# A helical minibinder on a Nudix hydrolase domain

The starting design is a 93-residue minibinder that rests two helices against a Nudix hydrolase domain-containing protein. These structures and binding outcomes are all computed, with no experimental affinity data behind them.

Target: MSNQLTDKVKFVQKVALIHEDKVLILKRSNDSQSRPGAWDLPGGNTEWPDLTQPTGNSHTADIVREVEEETGLKINPEKFNDQSLVLFYTFFEPDIQRYSFNCGWRVLLSNDFDPNSIVISNEHTDQVWISLTELDQYDFGEPIGTYIKTIIRNALQRK

Starting binder: HDLEDVKAVLISLISFIEMILNKSHFPEDNPPGEKLRKILQRLQELLQELDDDDDDDDDGDDDFDASGEDAEKKIIRLLQMMERVFKEYIRSQ

Folding the sequences together gives this model.
């Protein structure tokens, strides 16, 4: 077992994709190591740079790639900026001794976006667009997934 | 901890803050932007200290830094400061 900092810290990015006051949520596979079958937002772990290569992924490039892989949507990288950041939140997972640093993005999709155009990957088993009033009908996997609900609330309450 | 491992985390965090600062123009009198610049400077200084690994005054007592923490503790502390700064920024919008 490595005693590496990159095993003790992860940096997570999640995106609230919004169309007409609804946010896209995705259902995690029952095979997932964390929160199997719980609802989630597109996104995931930031890749740590490979120091044997001169370039690493930027966080913007990483989240654009993850959103495309998980939803089929190509998001303009300029949508990820300080005004779209709606959460920065940390928690510690004592059973695996790991710090998670999480950020949440708000991305407004255009009025002519087709919500039926979503193509989920095999990492997920379902998709739905939900309003703020529907949020509490969905299980995001407490306590670890509580921050996902916070991102959604912050994003749908306009800022 | 493996030195390259610590550098990878530092480079990633520096990149995140740079993305926020470069894609938005913080006014000069924007306190959260100024605090983010200070955090960025501290991360860059720590990375430079690690890149100066041939500083020969390491006399084998790298634990003698009476005011310091190891790099892992410093990084986690800076991330927690980042959280506080981003909470202020988000609230101010």
């Amino acid at each position: 077992m490595s005693n590496q900092l990159t095993d003790k810290v992860k940096f997570v990015q999640k995106v609230a994709l919004i169309h007409e006051d609804k946010v896209l949520i995705l259902k995690r596979s029952n095979d997932s190591q964390s929160r199997p079958g719980a609802w989630d937002l597109p996104g995931g772990n930031t890749e740590w740079p490979d120091l044997t290569q001169p370039t690493g992924n930027s966080h913007t490039a990483d989240i654009v790639r993850e959103v495309e892989e998980e939803t089929g949507l190509k998001i303009n990288p300029e949508k990820f900026n300080d005004q779209s950041l709606v959460l920065f939140y940390t928690f510690f997972e004592p059973d695996i001794q790991r710090y998670s640093f999480n950020c949440g993005w708000r991305v407004l999709l255009s009025n002519d976006f087709d919500p039926n155009s979503i193509v989920i990957s095999n990492e997920h088993t379902d998709q739905v667009w939900i309003s703020l009033t529907e949020l509490d009908q969905y299980d995001f996997g407490e306590p670890i997934g509580t921050y996902i609900k916070t991102i959604i609330r912050n994003a749908l309450q306009r800022k | 901890h493996d030195l390259e491992d610590v550098k990878a985390v530092l480079i990633s965090l520096i990149s995140f803050i740079e993305m926020i600062l470069n894609k938005s123009h913080f006014p000069e009198d924007n306190p959260p932007g100024e605090k983010l610049r200070k955090i960025l400077q501290r991360l860059q200084e720590l990375l430079q200290e690690l890149d100066d690994d041939d500083d020969d005054d390491d006399d084998g007592d790298d634990d003698f830094d009476a005011s310091g923490e190891d790099a892992e503790k410093k990084i986690i502390r800076l991330l927690q400061m980042m959280e506080r700064v981003f909470k202020e920024y988000i609230r101010s919008q």

Helix 1 runs past the target's L5, W48, P49 and H59 and sets F16 among target F11, H59, F88, C103 and W105. Helix 3 lies across the target's strands, where binder E83 hydrogen-bonds to target T90 and binder F86 covers target L85 and F88. Each round makes substitutions in the binder and is compared with the reference, the best design up to that point.

## Helix 3 on the target's strands

Round 1, L79→Y/Y89→N/R91→F, is predicted to diminish binding. The leucine at 79 touches target F101, while tyrosine also reaches T90 and Y99. Binder F91 finds target L85 through F88, which arginine leaves alone, but I90 comes away from target V86 and L87. Asparagine at 89 gives up the tyrosine's hydrogen bond and packing with target D82. These losses may outweigh the new aromatic contacts, and the starting design stays the reference.

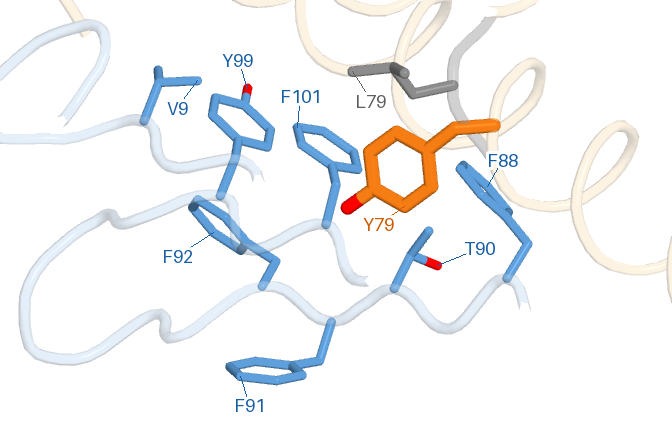
L79→Y near target T90, Y99 and F101, with the old side chain gray, the new one orange and target residues blue. In every panel, a dashed line is a polar contact in that particular model; some don't hold up in repeat predictions, and the text doesn't count them.

Round 2, E72→D/L79→A/R91→L, gives a better predicted binder. Binder residue 72 trades contact with target L5 and a salt bridge to K8 for a hydrogen bond to Y99. A79 keeps target F101 and adds T90, while L91, like the arginine, makes no lasting contact. Binder L13 now meets target F101, suggesting that alanine lets the helices settle closer, though its effect is not isolated. All three substitutions enter the reference.

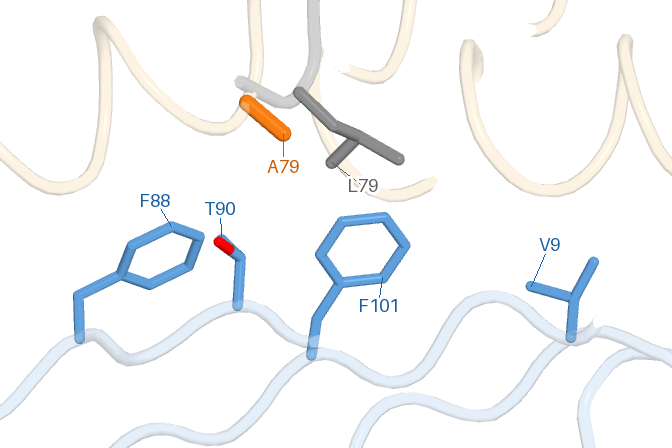
L79→A beside target F88, T90 and F101.

In round 3, A8→Q/A79→I/Y89→W, predicted binding is reduced. Binder Q8 rests on target W48, which alanine only grazes, and W89 stays on target D82 but bonds to its backbone. I79 extends to target Y99, as tyrosine does in round 1. Binder D5 and K23 lose hydrogen bonds to target T6 and F80, respectively. Bulk at 79 may disturb the seating of the helices, and the variant is dropped.

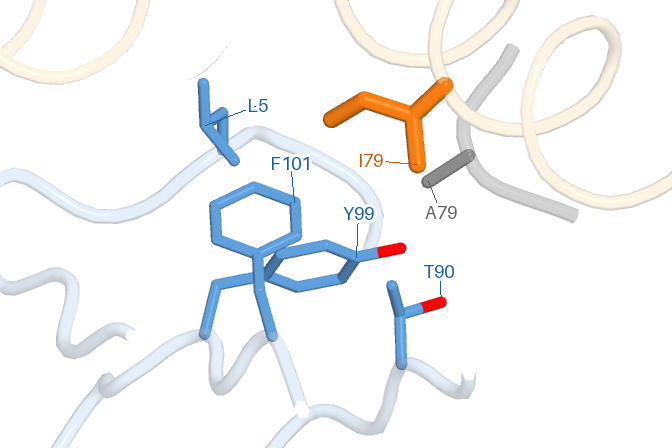
A79→I among target T90, Y99 and F101.

## The aromatic patch and its border

Round 4, K23→W/M82→Y/F86→R, is predicted to be severely damaging. In the reference, binder K23 hydrogen-bonds to target T60 and the F80 backbone, while M82 and F86 cover target F88. The variant has no reliable placement, so its contacts are unknown. One plausible cause is the charge that arginine brings to the nonpolar surface of target L85 and F88.

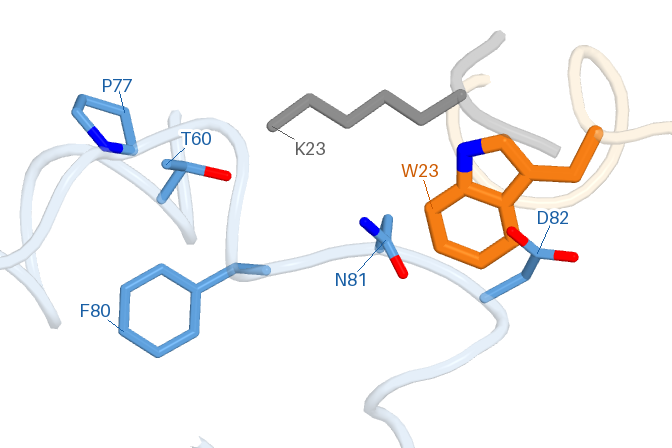
K23→W, overlaid on the reference's pose, near target T60, F80 and N81.

With F16→R/K23→E/Y89→V, round 5 is far less likely to bind, by the model, and its position on the target is uncertain. The reference's F16 nestles among target F11, H59, L85, F88, C103 and W105, a largely nonpolar site that would poorly compensate a buried arginine. The variant also reverses the charge at 23 and removes the hydroxyl that bonds to target D82, so the cause may be shared.

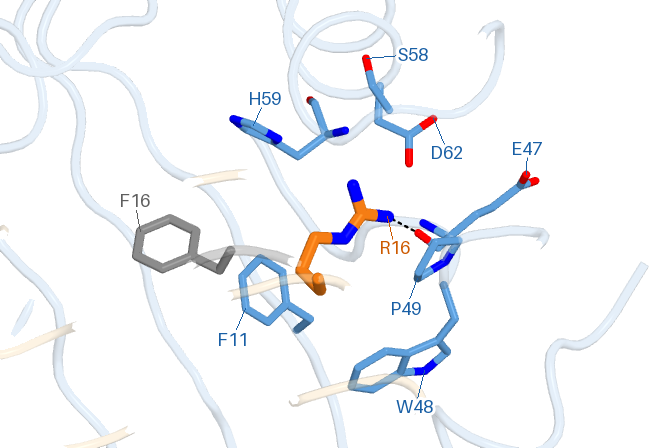
F16→R with target F11, W48, H59 and D62.

Round 6, I20→L/E83→A/F86→K, also sharply diminishes predicted binding, and no dependable complex emerges. Binder I20 ordinarily touches target D82 and W105, and leucine is a mild replacement. The other changes look harsher: alanine cannot reproduce E83's hydrogen bonds to the backbone and side chain of target T90, and lysine again puts a charge at 86.

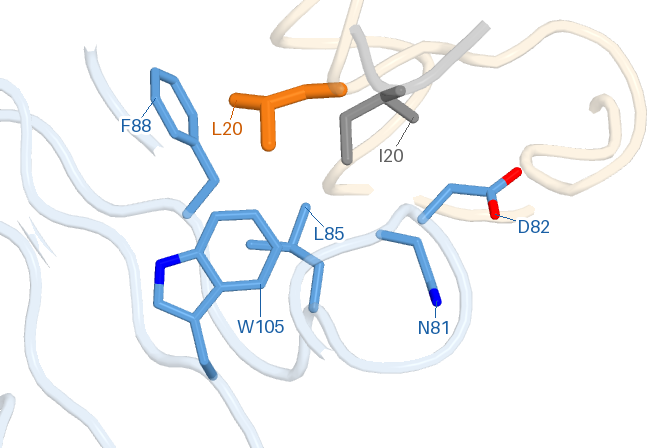
I20→L near target D82, L85 and W105.

Round 7, H1→S/V9→I/F86→L, is predicted to be tolerated, with no clear gain, so the reference stands. Neither residue at binder position 1 holds a contact. Isoleucine at 9 keeps target V9 but exchanges Y99 and F101 for T6 and W48. Binder L86 covers target L85 and F88 just as phenylalanine does. Set beside the arginine and lysine variants, this suggests that 86 needs a nonpolar side chain, though not necessarily a ring.

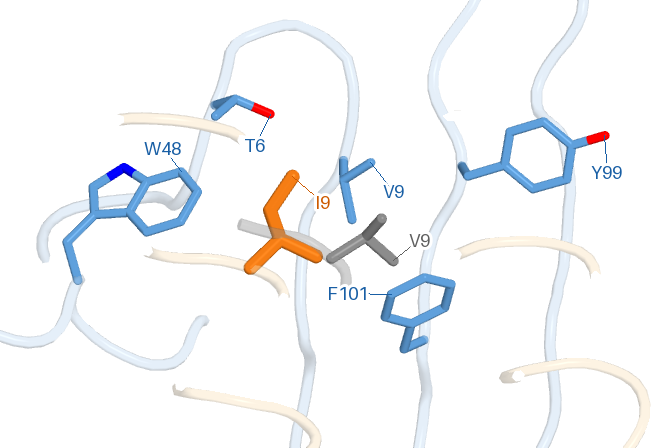
V9→I among target T6, V9, W48, Y99 and F101.

Round 8, H1→M/F16→W/E83→L, yields a much poorer predicted binder that the model cannot place with confidence. Binder H1 has no steady contact to lose. Tryptophan keeps position 16 aromatic but may be too large for the space between target F11, F88 and W105. Leucine at 83 cannot hydrogen-bond to target T90 through its side chain. Either change could account for the result.

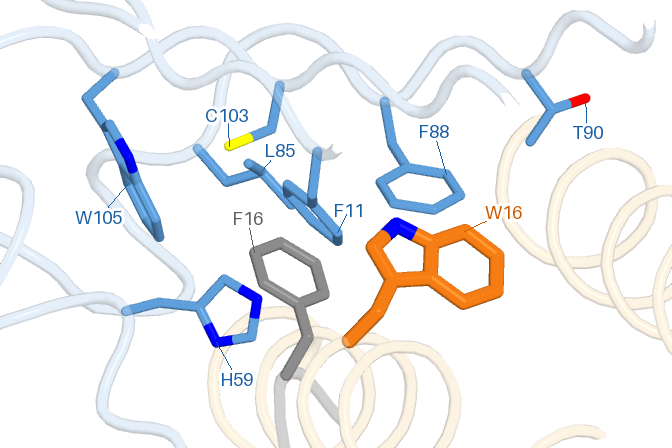
F16→W, superposed on the reference's pose, among target F11, H59, F88 and W105.

After K23→A/D72→E/I76→L in round 9, predicted binding is essentially unchanged, and the reference is kept. Binder A23 lies against target N81 and D82 without the lysine's hydrogen bonds. E72 loses the aspartate's bond to target Y99, while L76 keeps Y99 and adds F101. The lost bonds appear dispensable or readily offset, so losing the lysine is unlikely by itself to explain rounds 4 and 5.

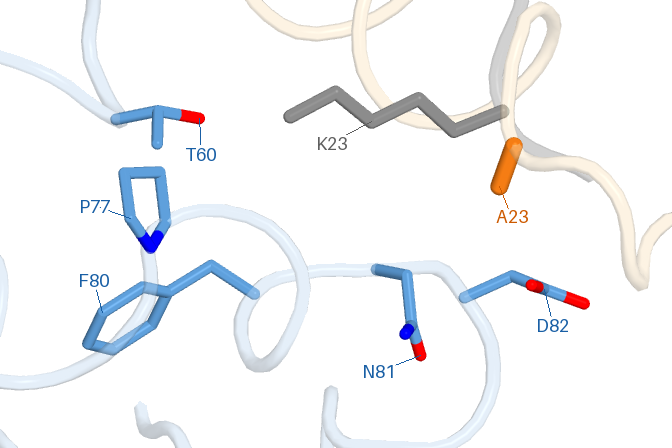
K23→A near target T60, F80, N81 and D82.

Round 10, K23→L/Q80→R/E83→M, is predicted to be heavily damaging and leaves the binding mode unresolved. Binder Q80 only brushes target T90 in the reference, and K23 has just proved replaceable, at least by alanine. Suspicion therefore falls on 83, where methionine offers length for packing on target F88 and Y89 but no carboxylate for T90.

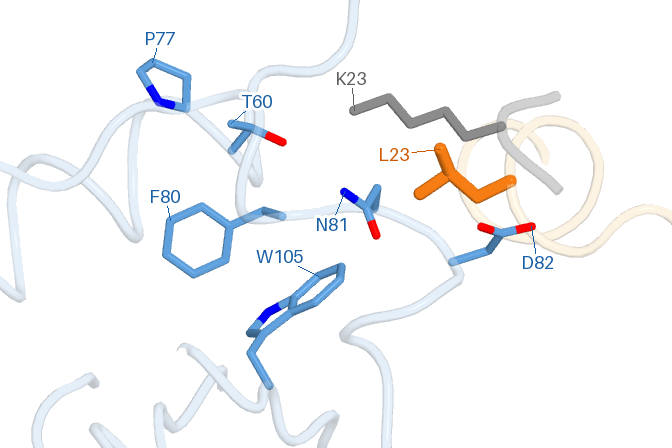
K23→L with target T60, F80, N81 and W105.

Predicted binding falls steeply in round 11, F16→L/I75→A/E83→Y, again without a trustworthy pose. Leucine may underfill the aromatic site around binder position 16, and alanine shortens a side chain that rests on target Y99. Tyrosine at 83 can form hydrogen bonds, but its reach and shape differ greatly from glutamate's. These effects cannot be separated.

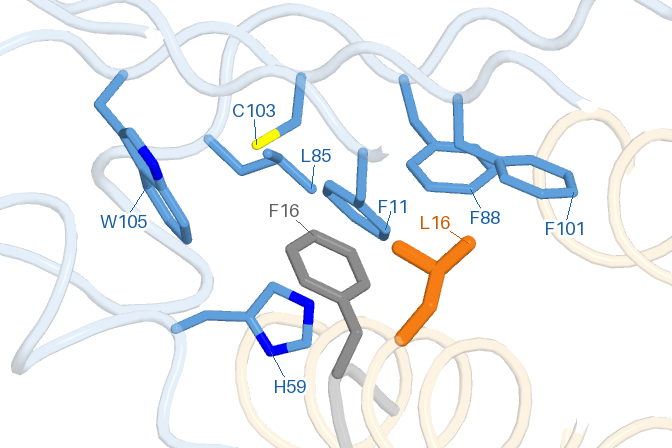
F16→L, overlaid on the reference's pose, among target F11, F88, C103 and W105.

## Helix 1 along the target's loops

Round 12, I11→W/S12→Y/I76→F, is a poorer predicted binder. Binder residue 11 moves from target W48 to L51 and P54. Tyrosine at 12 replaces serine's side-chain hydrogen bond to target H59 with a backbone one, bonds to the E47 backbone and presses on F11, T46 and P49. Binder F76 adds target F91 and F92 to Y99. The broader contact does not explain the decline, though crowding is possible, and the variant is set aside.

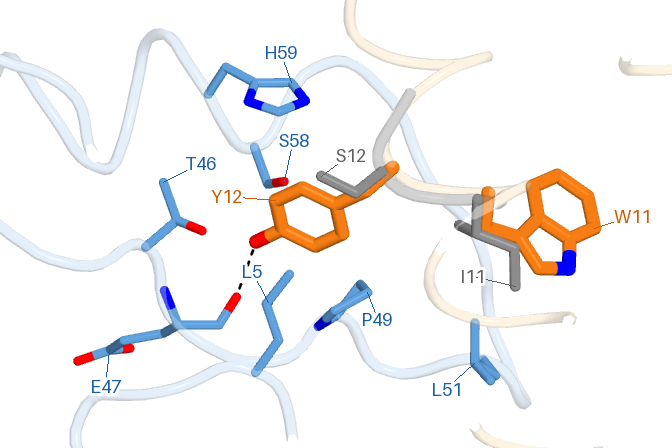
S12→Y and I11→W near target E47, P49, L51 and H59.

Round 13, S12→R/I76→M/I90→V, is likewise less likely to bind, by the model, and is not retained. Binder R12 keeps a bond to target H59 and stretches to L5, F11, T46 and the E47 backbone. M76 stays on target Y99, while the shorter V90 lets go of target L87. Both large residues tried at 12 accompany a decline, hinting that this position suits a small one.

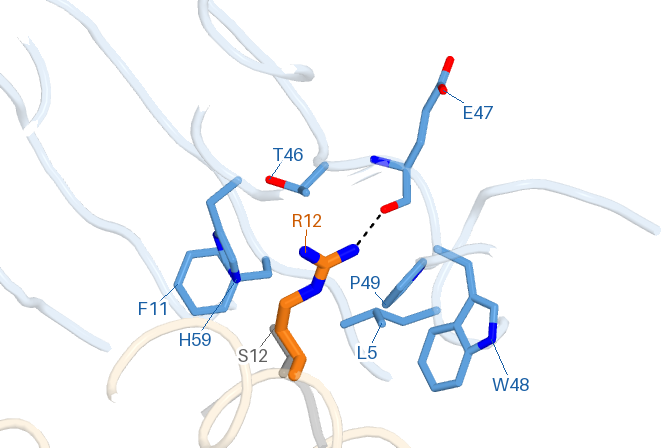
R12 from S12→R among target F11, T46, E47 and H59.

Round 14, A8→Q/S15→E/F26→M, is predicted to boost binding and becomes the reference. Binder Q8 lies on target W48 and L51 and hydrogen-bonds to the P49 backbone. Whereas serine at 15 scarcely reaches target N57 and H59, glutamate meets G56 and bonds to both the backbone and side chain of S58. Residue 26 only skims target D82 in either form. Longer polar side chains seem to suit these exposed loops, although Q8 also appears in the poorer round 3 variant and neither is tested alone.

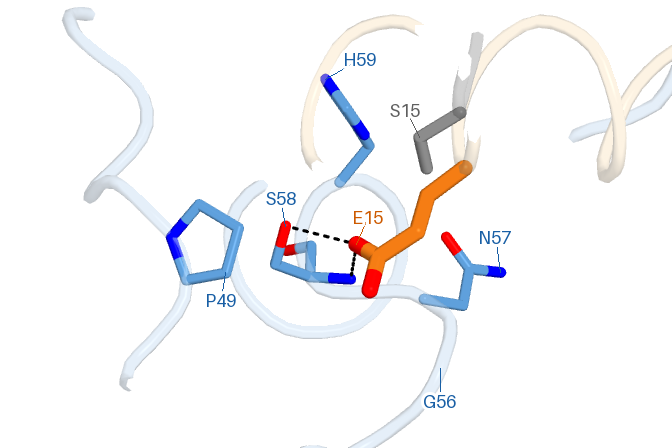
S15→E beside target G56, N57, S58 and H59.

## The strand edge and the flanking contacts

Round 15, E4→I/H25→Y/E83→Y, greatly reduces predicted binding, and no credible complex is found. In the reference, binder E4 touches target L51, and H25 hydrogen-bonds to target D82 and leans on Q83. Tyrosine at 25 could upset that arrangement, but the familiar feature is the loss of E83 and its bonds to target T90, here with both F16 and F86 intact.

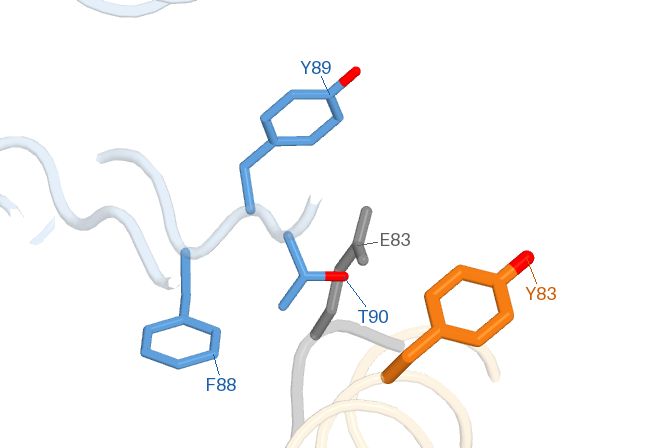
E83→Y, superposed on the reference's pose, beside target F88, Y89 and T90.

Round 16, I11→V/D72→E/I76→T, is predicted to be about neutral and is not adopted. Binder V11 keeps target P49 and adds L51. In this reference, binder D72 touches target L5 and forms a salt bridge with K8; glutamate keeps L5 but loses the bridge and approaches the like-charged D7. Binder T76 retains target Y99, adds Q4 and bonds to the L5 backbone, perhaps offsetting that cost.

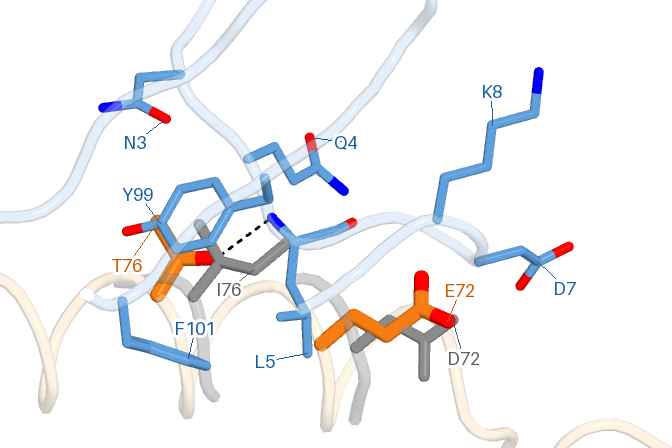
I76→T and D72→E near target L5, D7, K8 and Y99.

## The whole interface

The best design is that of round 14, a better predicted binder than the start, with a confidently modelled interface. It carries A8→Q/S15→E/F26→M/E72→D/L79→A/R91→L.

Final binder: HDLEDVKQVLISLIEFIEMILNKSHMPEDNPPGEKLRKILQRLQELLQELDDDDDDDDDGDDDFDASGEDADKKIIRLAQMMERVFKEYILSQ

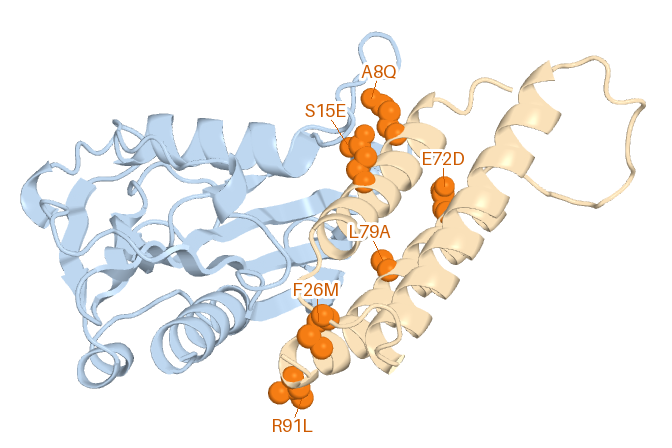
The final complex, with the target pale blue, the binder pale orange and side chains that differ from the start as orange spheres.

The predictions favor phenylalanine at binder position 16, among target F11, F88 and W105, and glutamate at 83, hydrogen-bonded to target T90. Every variant replacing either is a far poorer predicted binder, though always with other substitutions present. Position 86 appears to need a nonpolar residue, phenylalanine or leucine, over target L85 and F88.

Around this core, the predictions favor small residues at binder positions 12 and 79, glutamine at 8 and glutamate at 15 to bond with the target's loops, and retention of Y89 and I90 beside target D82 and L85 through L87. Positions 23, 72 and 76 accept some variation. The changes to avoid are a positive charge at 16 or 86, loss of the carboxylate at 83, and bulk at 12 or 79, where additional contacts bring no predicted gain in binding.